# Side-chain swaps in a minibinder for an XRE family regulator

## The starting design

The starting design is a helical minibinder of 94 residues, directed at an XRE family transcriptional regulator from Bacilli. Every structure and outcome here comes from computation, not from an assay.

Target sequence (possibly one domain of the protein): MLRITLAAARVNVGMKQEEAAEALSAILGEKVTRQKVAYYEQHPDDTPIKFANAFSKIYNISRDNIFFNCESTLSYTIKNRREVS

Starting binder: SSALSSFSAEDVEQLLETGREIAELAKSGAFEGSPEGFELIDQFLDMLFNVLGEKNPELVRRYLDILDKAKEEGEEKLEAEKIKIIEAAIEDLQ

The binder meets the target with helices 2 and 3. On helix 2, Asp42 and Asp46 form salt bridges with target Arg34, and Asn50 hydrogen-bonds to target His43. On helix 3, Val60, Leu64 and Leu67 cover a patch made of target Gln35, Lys36 and Tyr39. Binder Asp65 and Asp68 pair with target Lys36, Arg61 with the target's own Asp46, and Lys71 with target Glu18 and Glu22.

Every swap is in the binder, and each candidate is compared with its parent, the best design so far.

## Ser2Asn

Think of Ser2Asn as an upgrade to predicted binding. Position 2 lies in the binder's N-terminal loop, where neither serine nor asparagine keeps a steady hold on the target, so the contacts don't explain the gain. This candidate becomes the parent.

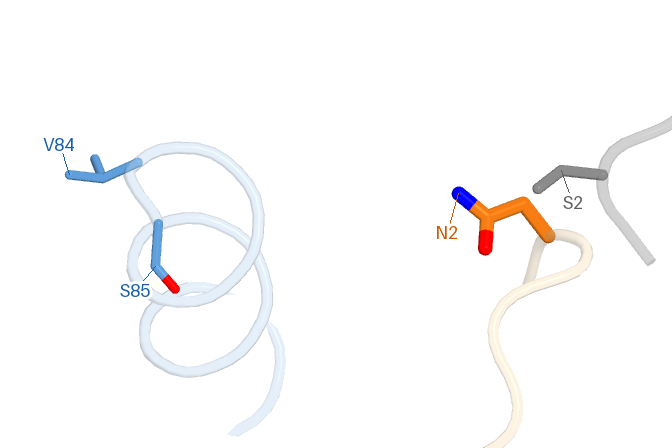
Ser2Asn with target Val84 and Ser85, showing the old side chain in gray, the new one in orange and the target's residues in blue. These views use one predicted model apiece and draw its polar contacts as dashes; the text follows the consensus of the predictions, so the two can differ.

## Asn50Lys

According to the prediction, the Asn50Lys variant binds far worse than the parent. On helix 2, Asn50 rests against target Gln42 and hydrogen-bonds to target His43. With lysine, the binder has no reliable placement. A long, charged side chain may fit poorly where a compact amide sat, and the swap is dropped.

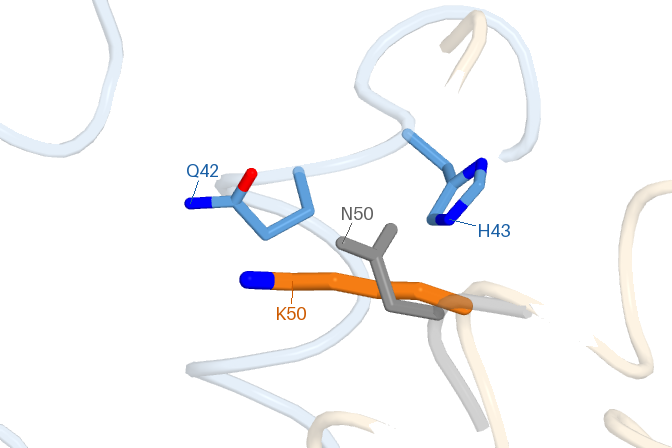
Asn50Lys overlaid on the parent's pose, with target Gln42 and His43.

## Leu78Phe

For the Leu78Phe variant, we'd expect much weaker binding than the parent's. Leu78, on helix 4, only grazes target Thr33, yet phenylalanine leaves the binding arrangement uncertain. The larger ring may disturb the binder's own packing. Leucine stays.

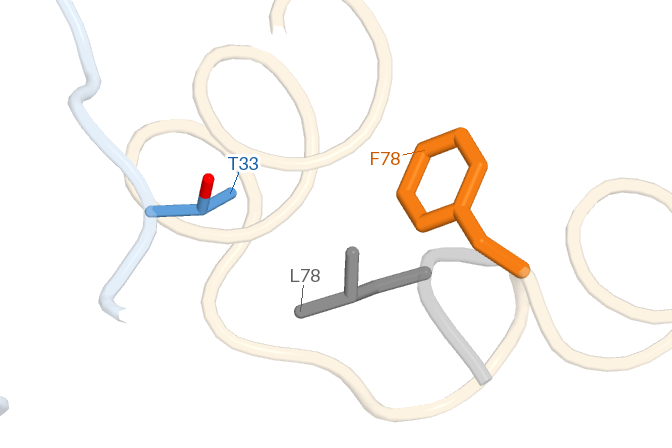
Leu78Phe overlaid on the parent's pose, with target Thr33.

## Gly53Val/Glu72Tyr

Predicted binding after Gly53Val/Glu72Tyr is far weaker. Gly53 on helix 2 just brushes target Tyr39 and His43, while Glu72 on helix 3 lies against target Lys31. The candidate finds no dependable pose and is discarded. Valine could crowd the target, and tyrosine removes a negative charge beside a lysine, but these effects can't be separated.

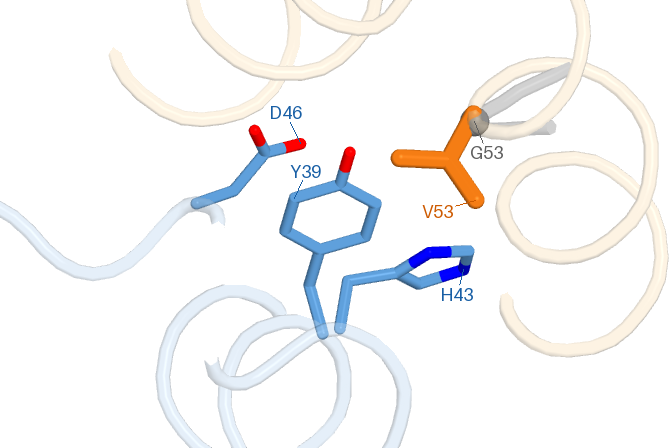
Gly53Val overlaid on the parent's pose, with target Tyr39, His43 and Asp46.

## Gly53Ala/Glu72Gln

Think of Gly53Ala/Glu72Gln as a large downgrade to predicted binding. These are gentler changes: alanine adds only a methyl group near target Tyr39 and His43, and glutamine keeps glutamate's shape beside target Lys31. Even so, the pose becomes uncertain, suggesting that the space at 53, the charge at 72, or both matter. The parent stands.

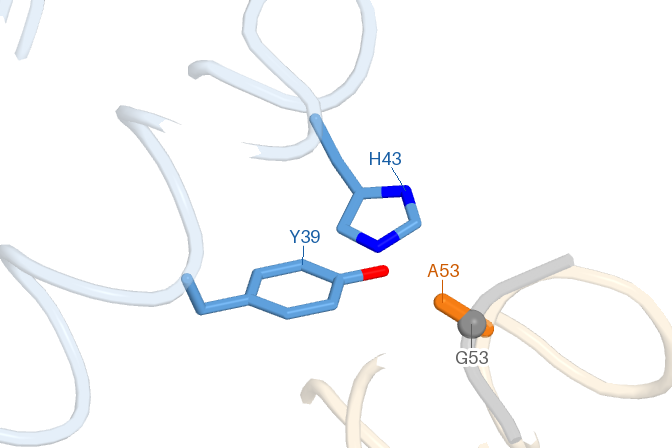
Gly53Ala overlaid on the parent's pose, with target Tyr39 and His43.

## Pro57Phe

The Pro57Phe variant is predicted to bind far worse than the parent. Pro57, early in helix 3, lightly touches target Tyr39 and Asp46. With phenylalanine, no convincing complex emerges. Proline's rigid ring may help set the start of the helix, or the aromatic ring may simply be too large. Proline is kept.

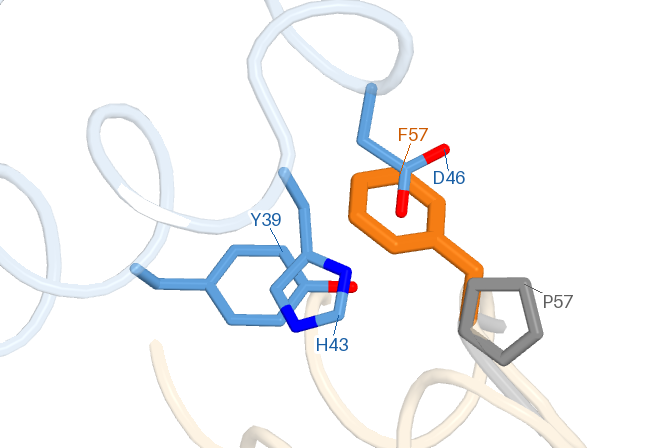
Pro57Phe overlaid on the parent's pose, with target Tyr39, His43 and Asp46.

## Gly53Tyr/Glu72Trp

For Gly53Tyr/Glu72Trp, we'd expect binding to be much weaker than the parent's. Bulky aromatics replace the glycine near target Tyr39 and His43 and the acid beside target Lys31, and the binder again has no clear placement. Because these positions have always changed together, neither can be blamed alone. Both keep their residues.

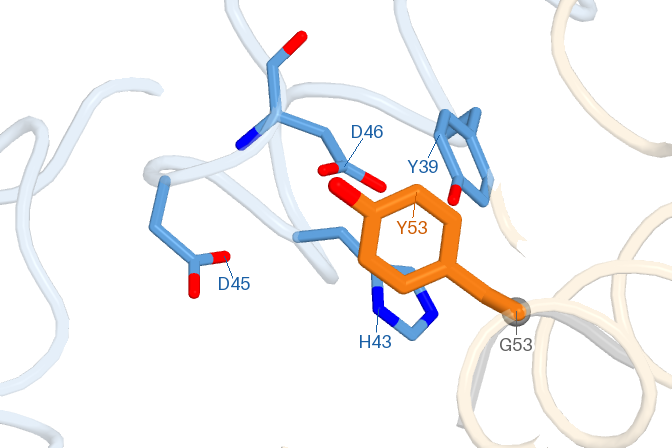
Gly53Tyr overlaid on the parent's pose, with target Tyr39, His43, Asp45 and Asp46.

## Lys71Glu

Computed binding after Lys71Glu is stronger. On helix 3, Lys71 forms salt bridges with target Glu18 and Glu22, hydrogen-bonds to the backbone of target Val32 and leans on target Thr33. Glutamate gives up those polar links and settles against target Lys31 and Thr33. Elsewhere, binder Asp42 loses its salt bridge with target Arg34.

An acid may be welcome near Lys31, but no salt bridge forms there, so the contacts only partly explain the gain. Notice that a design can shed salt bridges and still improve. This is the new parent.

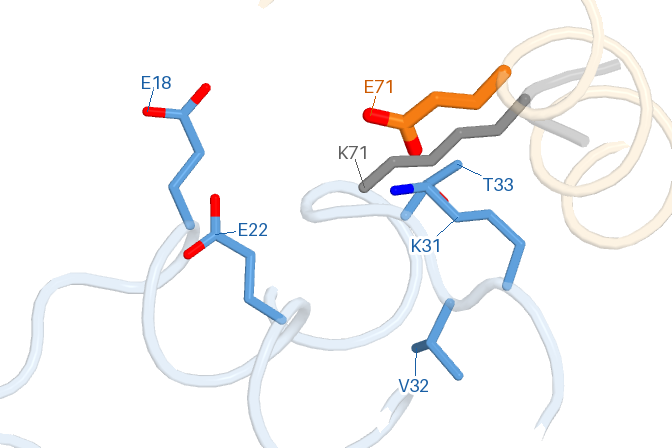
Lys71Glu with target Glu18, Glu22, Lys31, Val32 and Thr33.

## Asn50Ser

Think of Asn50Ser as a major downgrade to predicted binding. Asn50 lies against target Gln42 and hydrogen-bonds to target His43 through both backbone and side chain. With serine, the pose is unreliable. The shorter side chain may not reach these partners, a loss this particular parent seems unable to absorb. Asparagine stays.

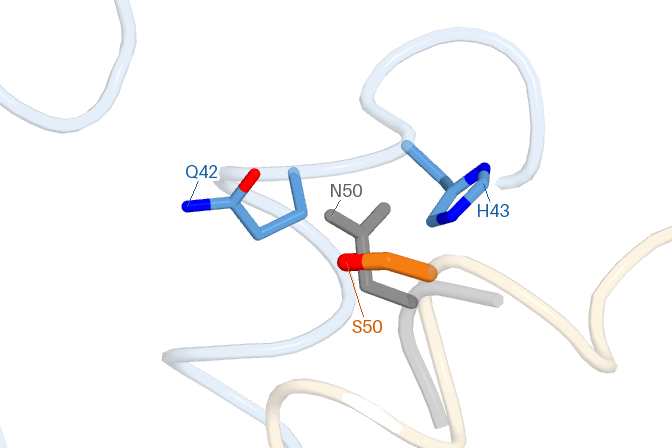
Asn50Ser overlaid on the parent's pose, with target Gln42 and His43.

## Asp68Ala

According to the prediction, Asp68Ala binds worse than the parent. From helix 3, Asp68 hydrogen-bonds to the backbone and side chain of target Thr33, forms a salt bridge with target Lys36 and touches target Lys31. Alanine keeps only the Lys31 contact, and the binder shifts. The carboxylate probably holds this end of the interface in register, and it is retained.

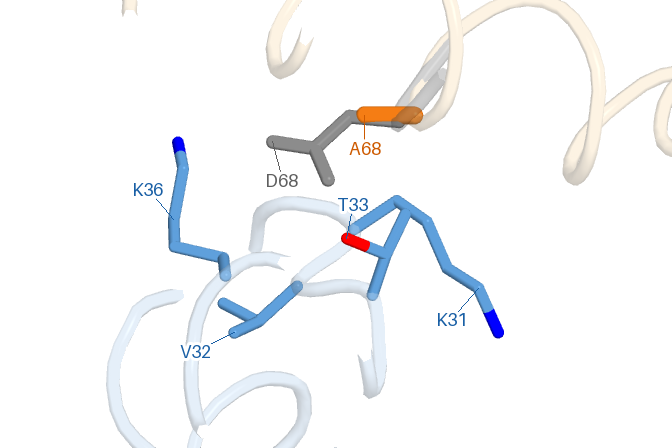
Asp68Ala with target Lys31, Val32, Thr33 and Lys36.

## Glu54Lys

For the Glu54Lys variant, we'd expect far weaker binding. Glu54 on helix 2 makes only glancing contact with target His43, yet reversing its charge leaves no trustworthy pose. That small contact hardly explains the loss, though an added positive charge may be unwelcome near this largely basic surface. The swap is set aside.

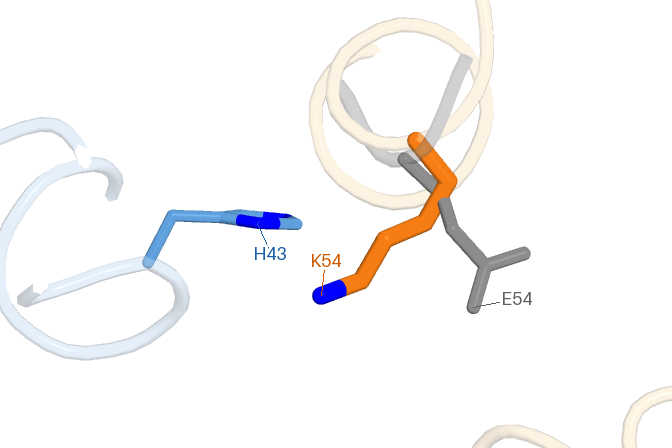
Glu54Lys overlaid on the parent's pose, with target His43.

## Leu67Tyr/Glu71His

Modelled binding after Leu67Tyr/Glu71His is much weaker. In the parent, Leu67 sits against target Gln35, and Glu71, a helical turn away, against target Lys31 and Thr33. The candidate has no settled position on the target. Tyrosine's bulk, the lost acid or both could be responsible, and neither swap is kept.

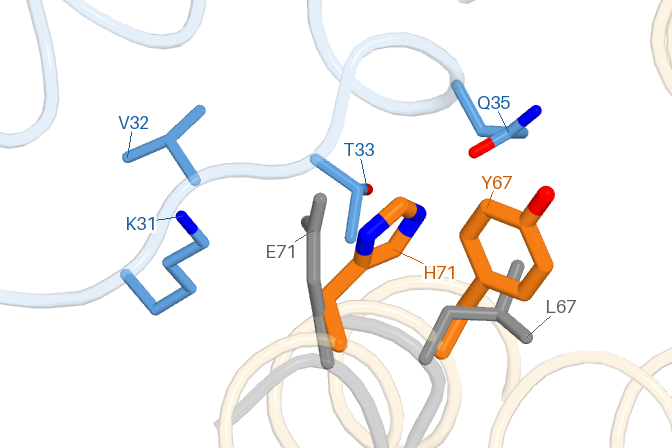
Leu67Tyr/Glu71His overlaid on the parent's pose, with target Lys31, Val32, Thr33 and Gln35.

## Glu71Asp

Think of Glu71Asp as a steep downgrade to predicted binding. Aspartate keeps the charge of the glutamate lying against target Lys31 and Thr33 and is just one methylene shorter, yet the pose becomes uncertain. Charge alone is evidently not enough in this parent, though the contacts don't reveal why. Glu71 stays.

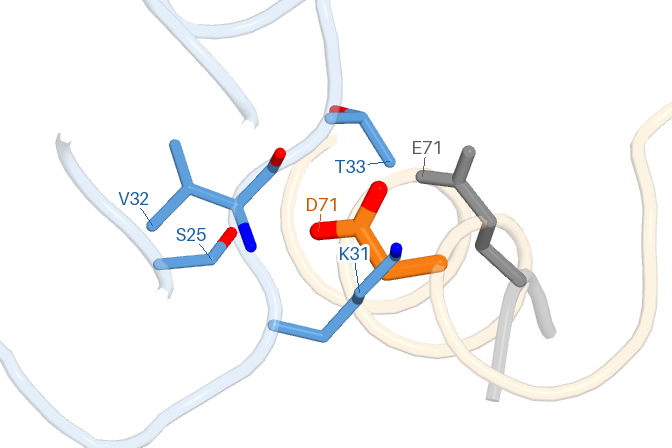
Glu71Asp overlaid on the parent's pose, with target Ser25, Lys31, Val32 and Thr33.

## Arg61His/Glu71Asp

The Arg61His/Glu71Asp variant is predicted to bind better than the parent. In the parent, Arg61 on helix 3 only skims target Asp46. Histidine nestles against target Tyr40, Asp46 and Pro48, hydrogen-bonding to the backbone and side chain of that aspartate. Asp71 keeps the contacts with target Lys31 and Thr33 and adds a salt bridge to Lys31. Binder Asp42 also regains its bridge to target Arg34.

Glu71Asp alone fared badly on this same parent, so His61 makes the difference when Asp71 is present. Its compact ring may seat helix 3 so that the shorter acid can engage. Histidine is untested on its own, and both swaps pass into the new parent.

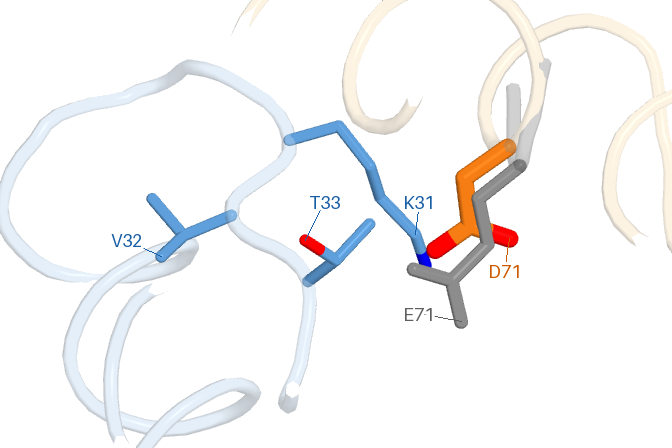
Glu71Asp with target Lys31, Val32 and Thr33.

## Phe49Leu

For Phe49Leu, we'd expect binding on par with the parent's. Phe49 on helix 2 now only brushes target Gln35, Tyr39 and His43, and leucine keeps a light touch on Tyr39. The aromatic ring appears dispensable, but with nothing gained the parent stands.

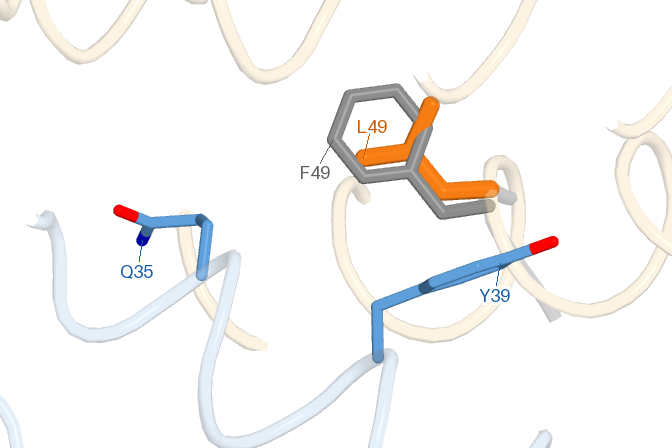
Phe49Leu with target Gln35 and Tyr39.

## Leu78Phe on the current parent

Predicted binding after Leu78Phe is again far weaker. Phenylalanine loses leucine's faint contact with target Thr33, and the effects spread. Binder Asp42 loses its salt bridge to target Arg34, His61 leaves target Pro48, and Asp71 leaves target Thr33. New contacts from binder Phe49 to target Gln35 and binder Glu54 to target His43 don't compensate. Extra bulk on helix 4 may nudge the binding helices out of place, and leucine is kept.

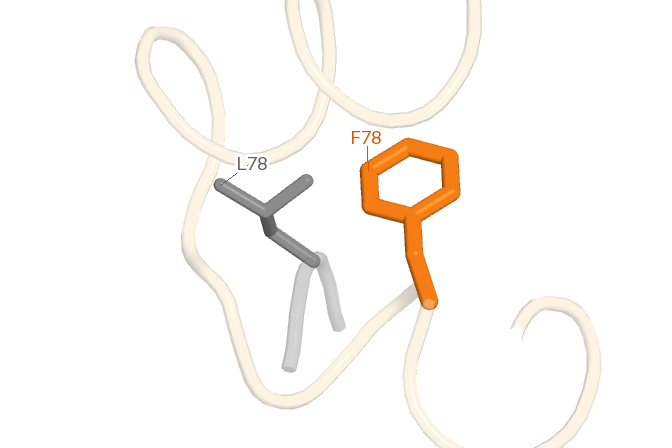
Leu78Phe with the old binder overlaid on the new pose, and no target residue near enough to draw.

## Phe44Thr/Phe49Leu

Think of Phe44Thr/Phe49Leu as a large downgrade to predicted binding. Phe44 on helix 2 has no steady target contact and Phe49 only faint ones, yet the candidate cannot be placed reliably. Phe49Leu alone was neutral on this parent, which points to Phe44Thr, alone or in combination. Phe44 may support the binder's core, a job that small, polar threonine would do poorly. Both swaps are dropped.

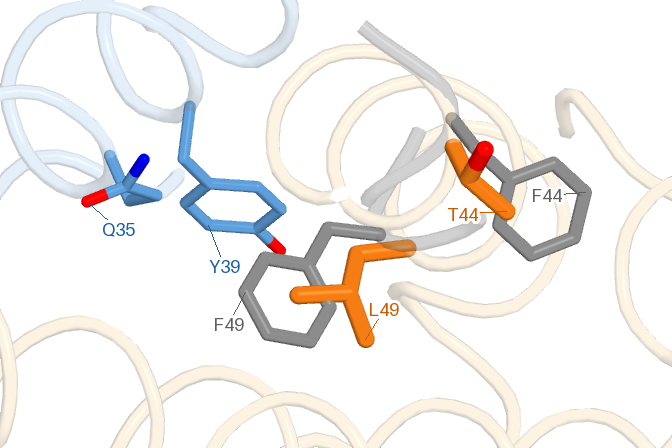
Phe44Thr/Phe49Leu overlaid on the parent's pose, with target Gln35 and Tyr39.

## Ser5Ala/Asn50Ser

According to the prediction, Ser5Ala/Asn50Ser binds about as well as the parent. Position 5, in the N-terminal loop, has no lasting target contact with either residue. Ser50 keeps the backbone hydrogen bond to target His43 but loses the side-chain bond and the contact with target Gln42, while binder Glu54 moves against His43.

Asn50Ser was very costly earlier. The His61/Asp71 parent may be more forgiving, although a contribution from Ser5Ala can't be excluded. Neither swap is carried forward.

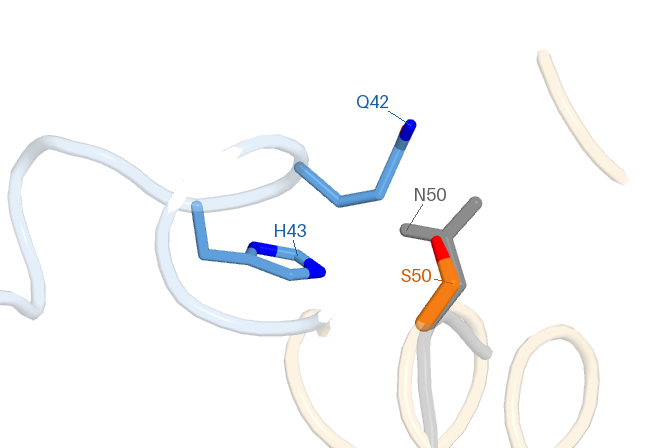
Asn50Ser with target Gln42 and His43.

## Leu40Met

For Leu40Met, we'd expect binding much like the parent's. Neither residue at this helix 2 position steadily contacts the target, and methionine probably fills a similar hydrophobic space. The parent is unchanged.

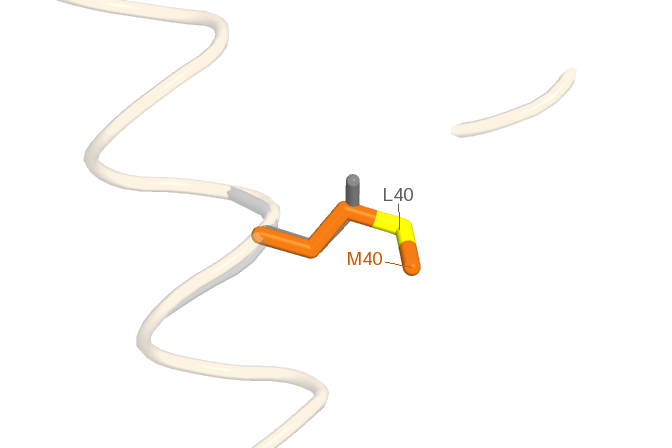
Leu40Met with the old binder overlaid on the new pose, and no target residue near enough to draw.

## The final design

The best design overall is the Arg61His/Glu71Asp candidate, which differs from the start by Ser2Asn/Arg61His/Lys71Asp. It is predicted to bind far better than the starting design, with a confidently modelled interface.

Final binder: SNALSSFSAEDVEQLLETGREIAELAKSGAFEGSPEGFELIDQFLDMLFNVLGEKNPELVHRYLDILDKADEEGEEKLEAEKIKIIEAAIEDLQ

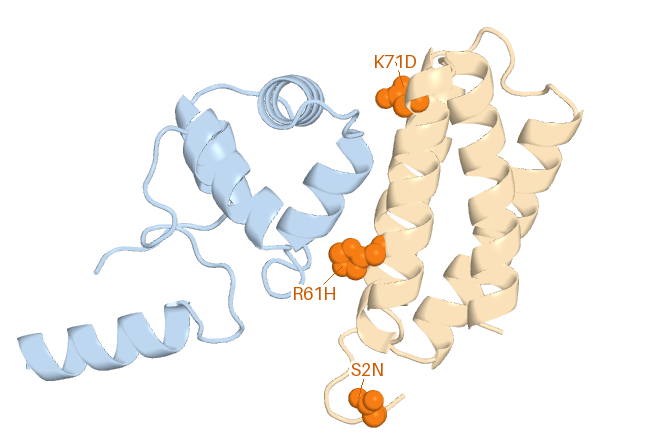
The whole final complex, with the target in pale blue, the binder in pale orange and side chains that differ from the start as orange spheres.

## What this target wants from a binder

The predictions favor acidic side chains facing the target's basic residues: binder Asp42 and Asp46 at Arg34, Asp65 and Asp68 at Lys36, and Asp71 and Glu72 at Lys31. Asp68, which also hydrogen-bonds to target Thr33, has the most direct support. At 71, the preferred length depends on context, with glutamate favored alongside Arg61 and aspartate doing well alongside His61.

In the middle, the modelled interface uses aliphatic binder residues Val60, Leu64 and Leu67 over target Gln35, Lys36 and Tyr39. Compact hydrogen-bonding residues suit the flank: binder His61 at target Tyr40, Asp46 and Pro48, and binder Asn50 at target Gln42 and His43, where serine is tolerated in only one setting.

The predictions disfavor lysine at binder positions 50 and 54, phenylalanine at 57 and 78, and the paired replacements of Gly53 and Glu72 or of Leu67 and Glu71. They also favor keeping Phe44, a reminder that a residue that scarcely meets the target may still support those that do.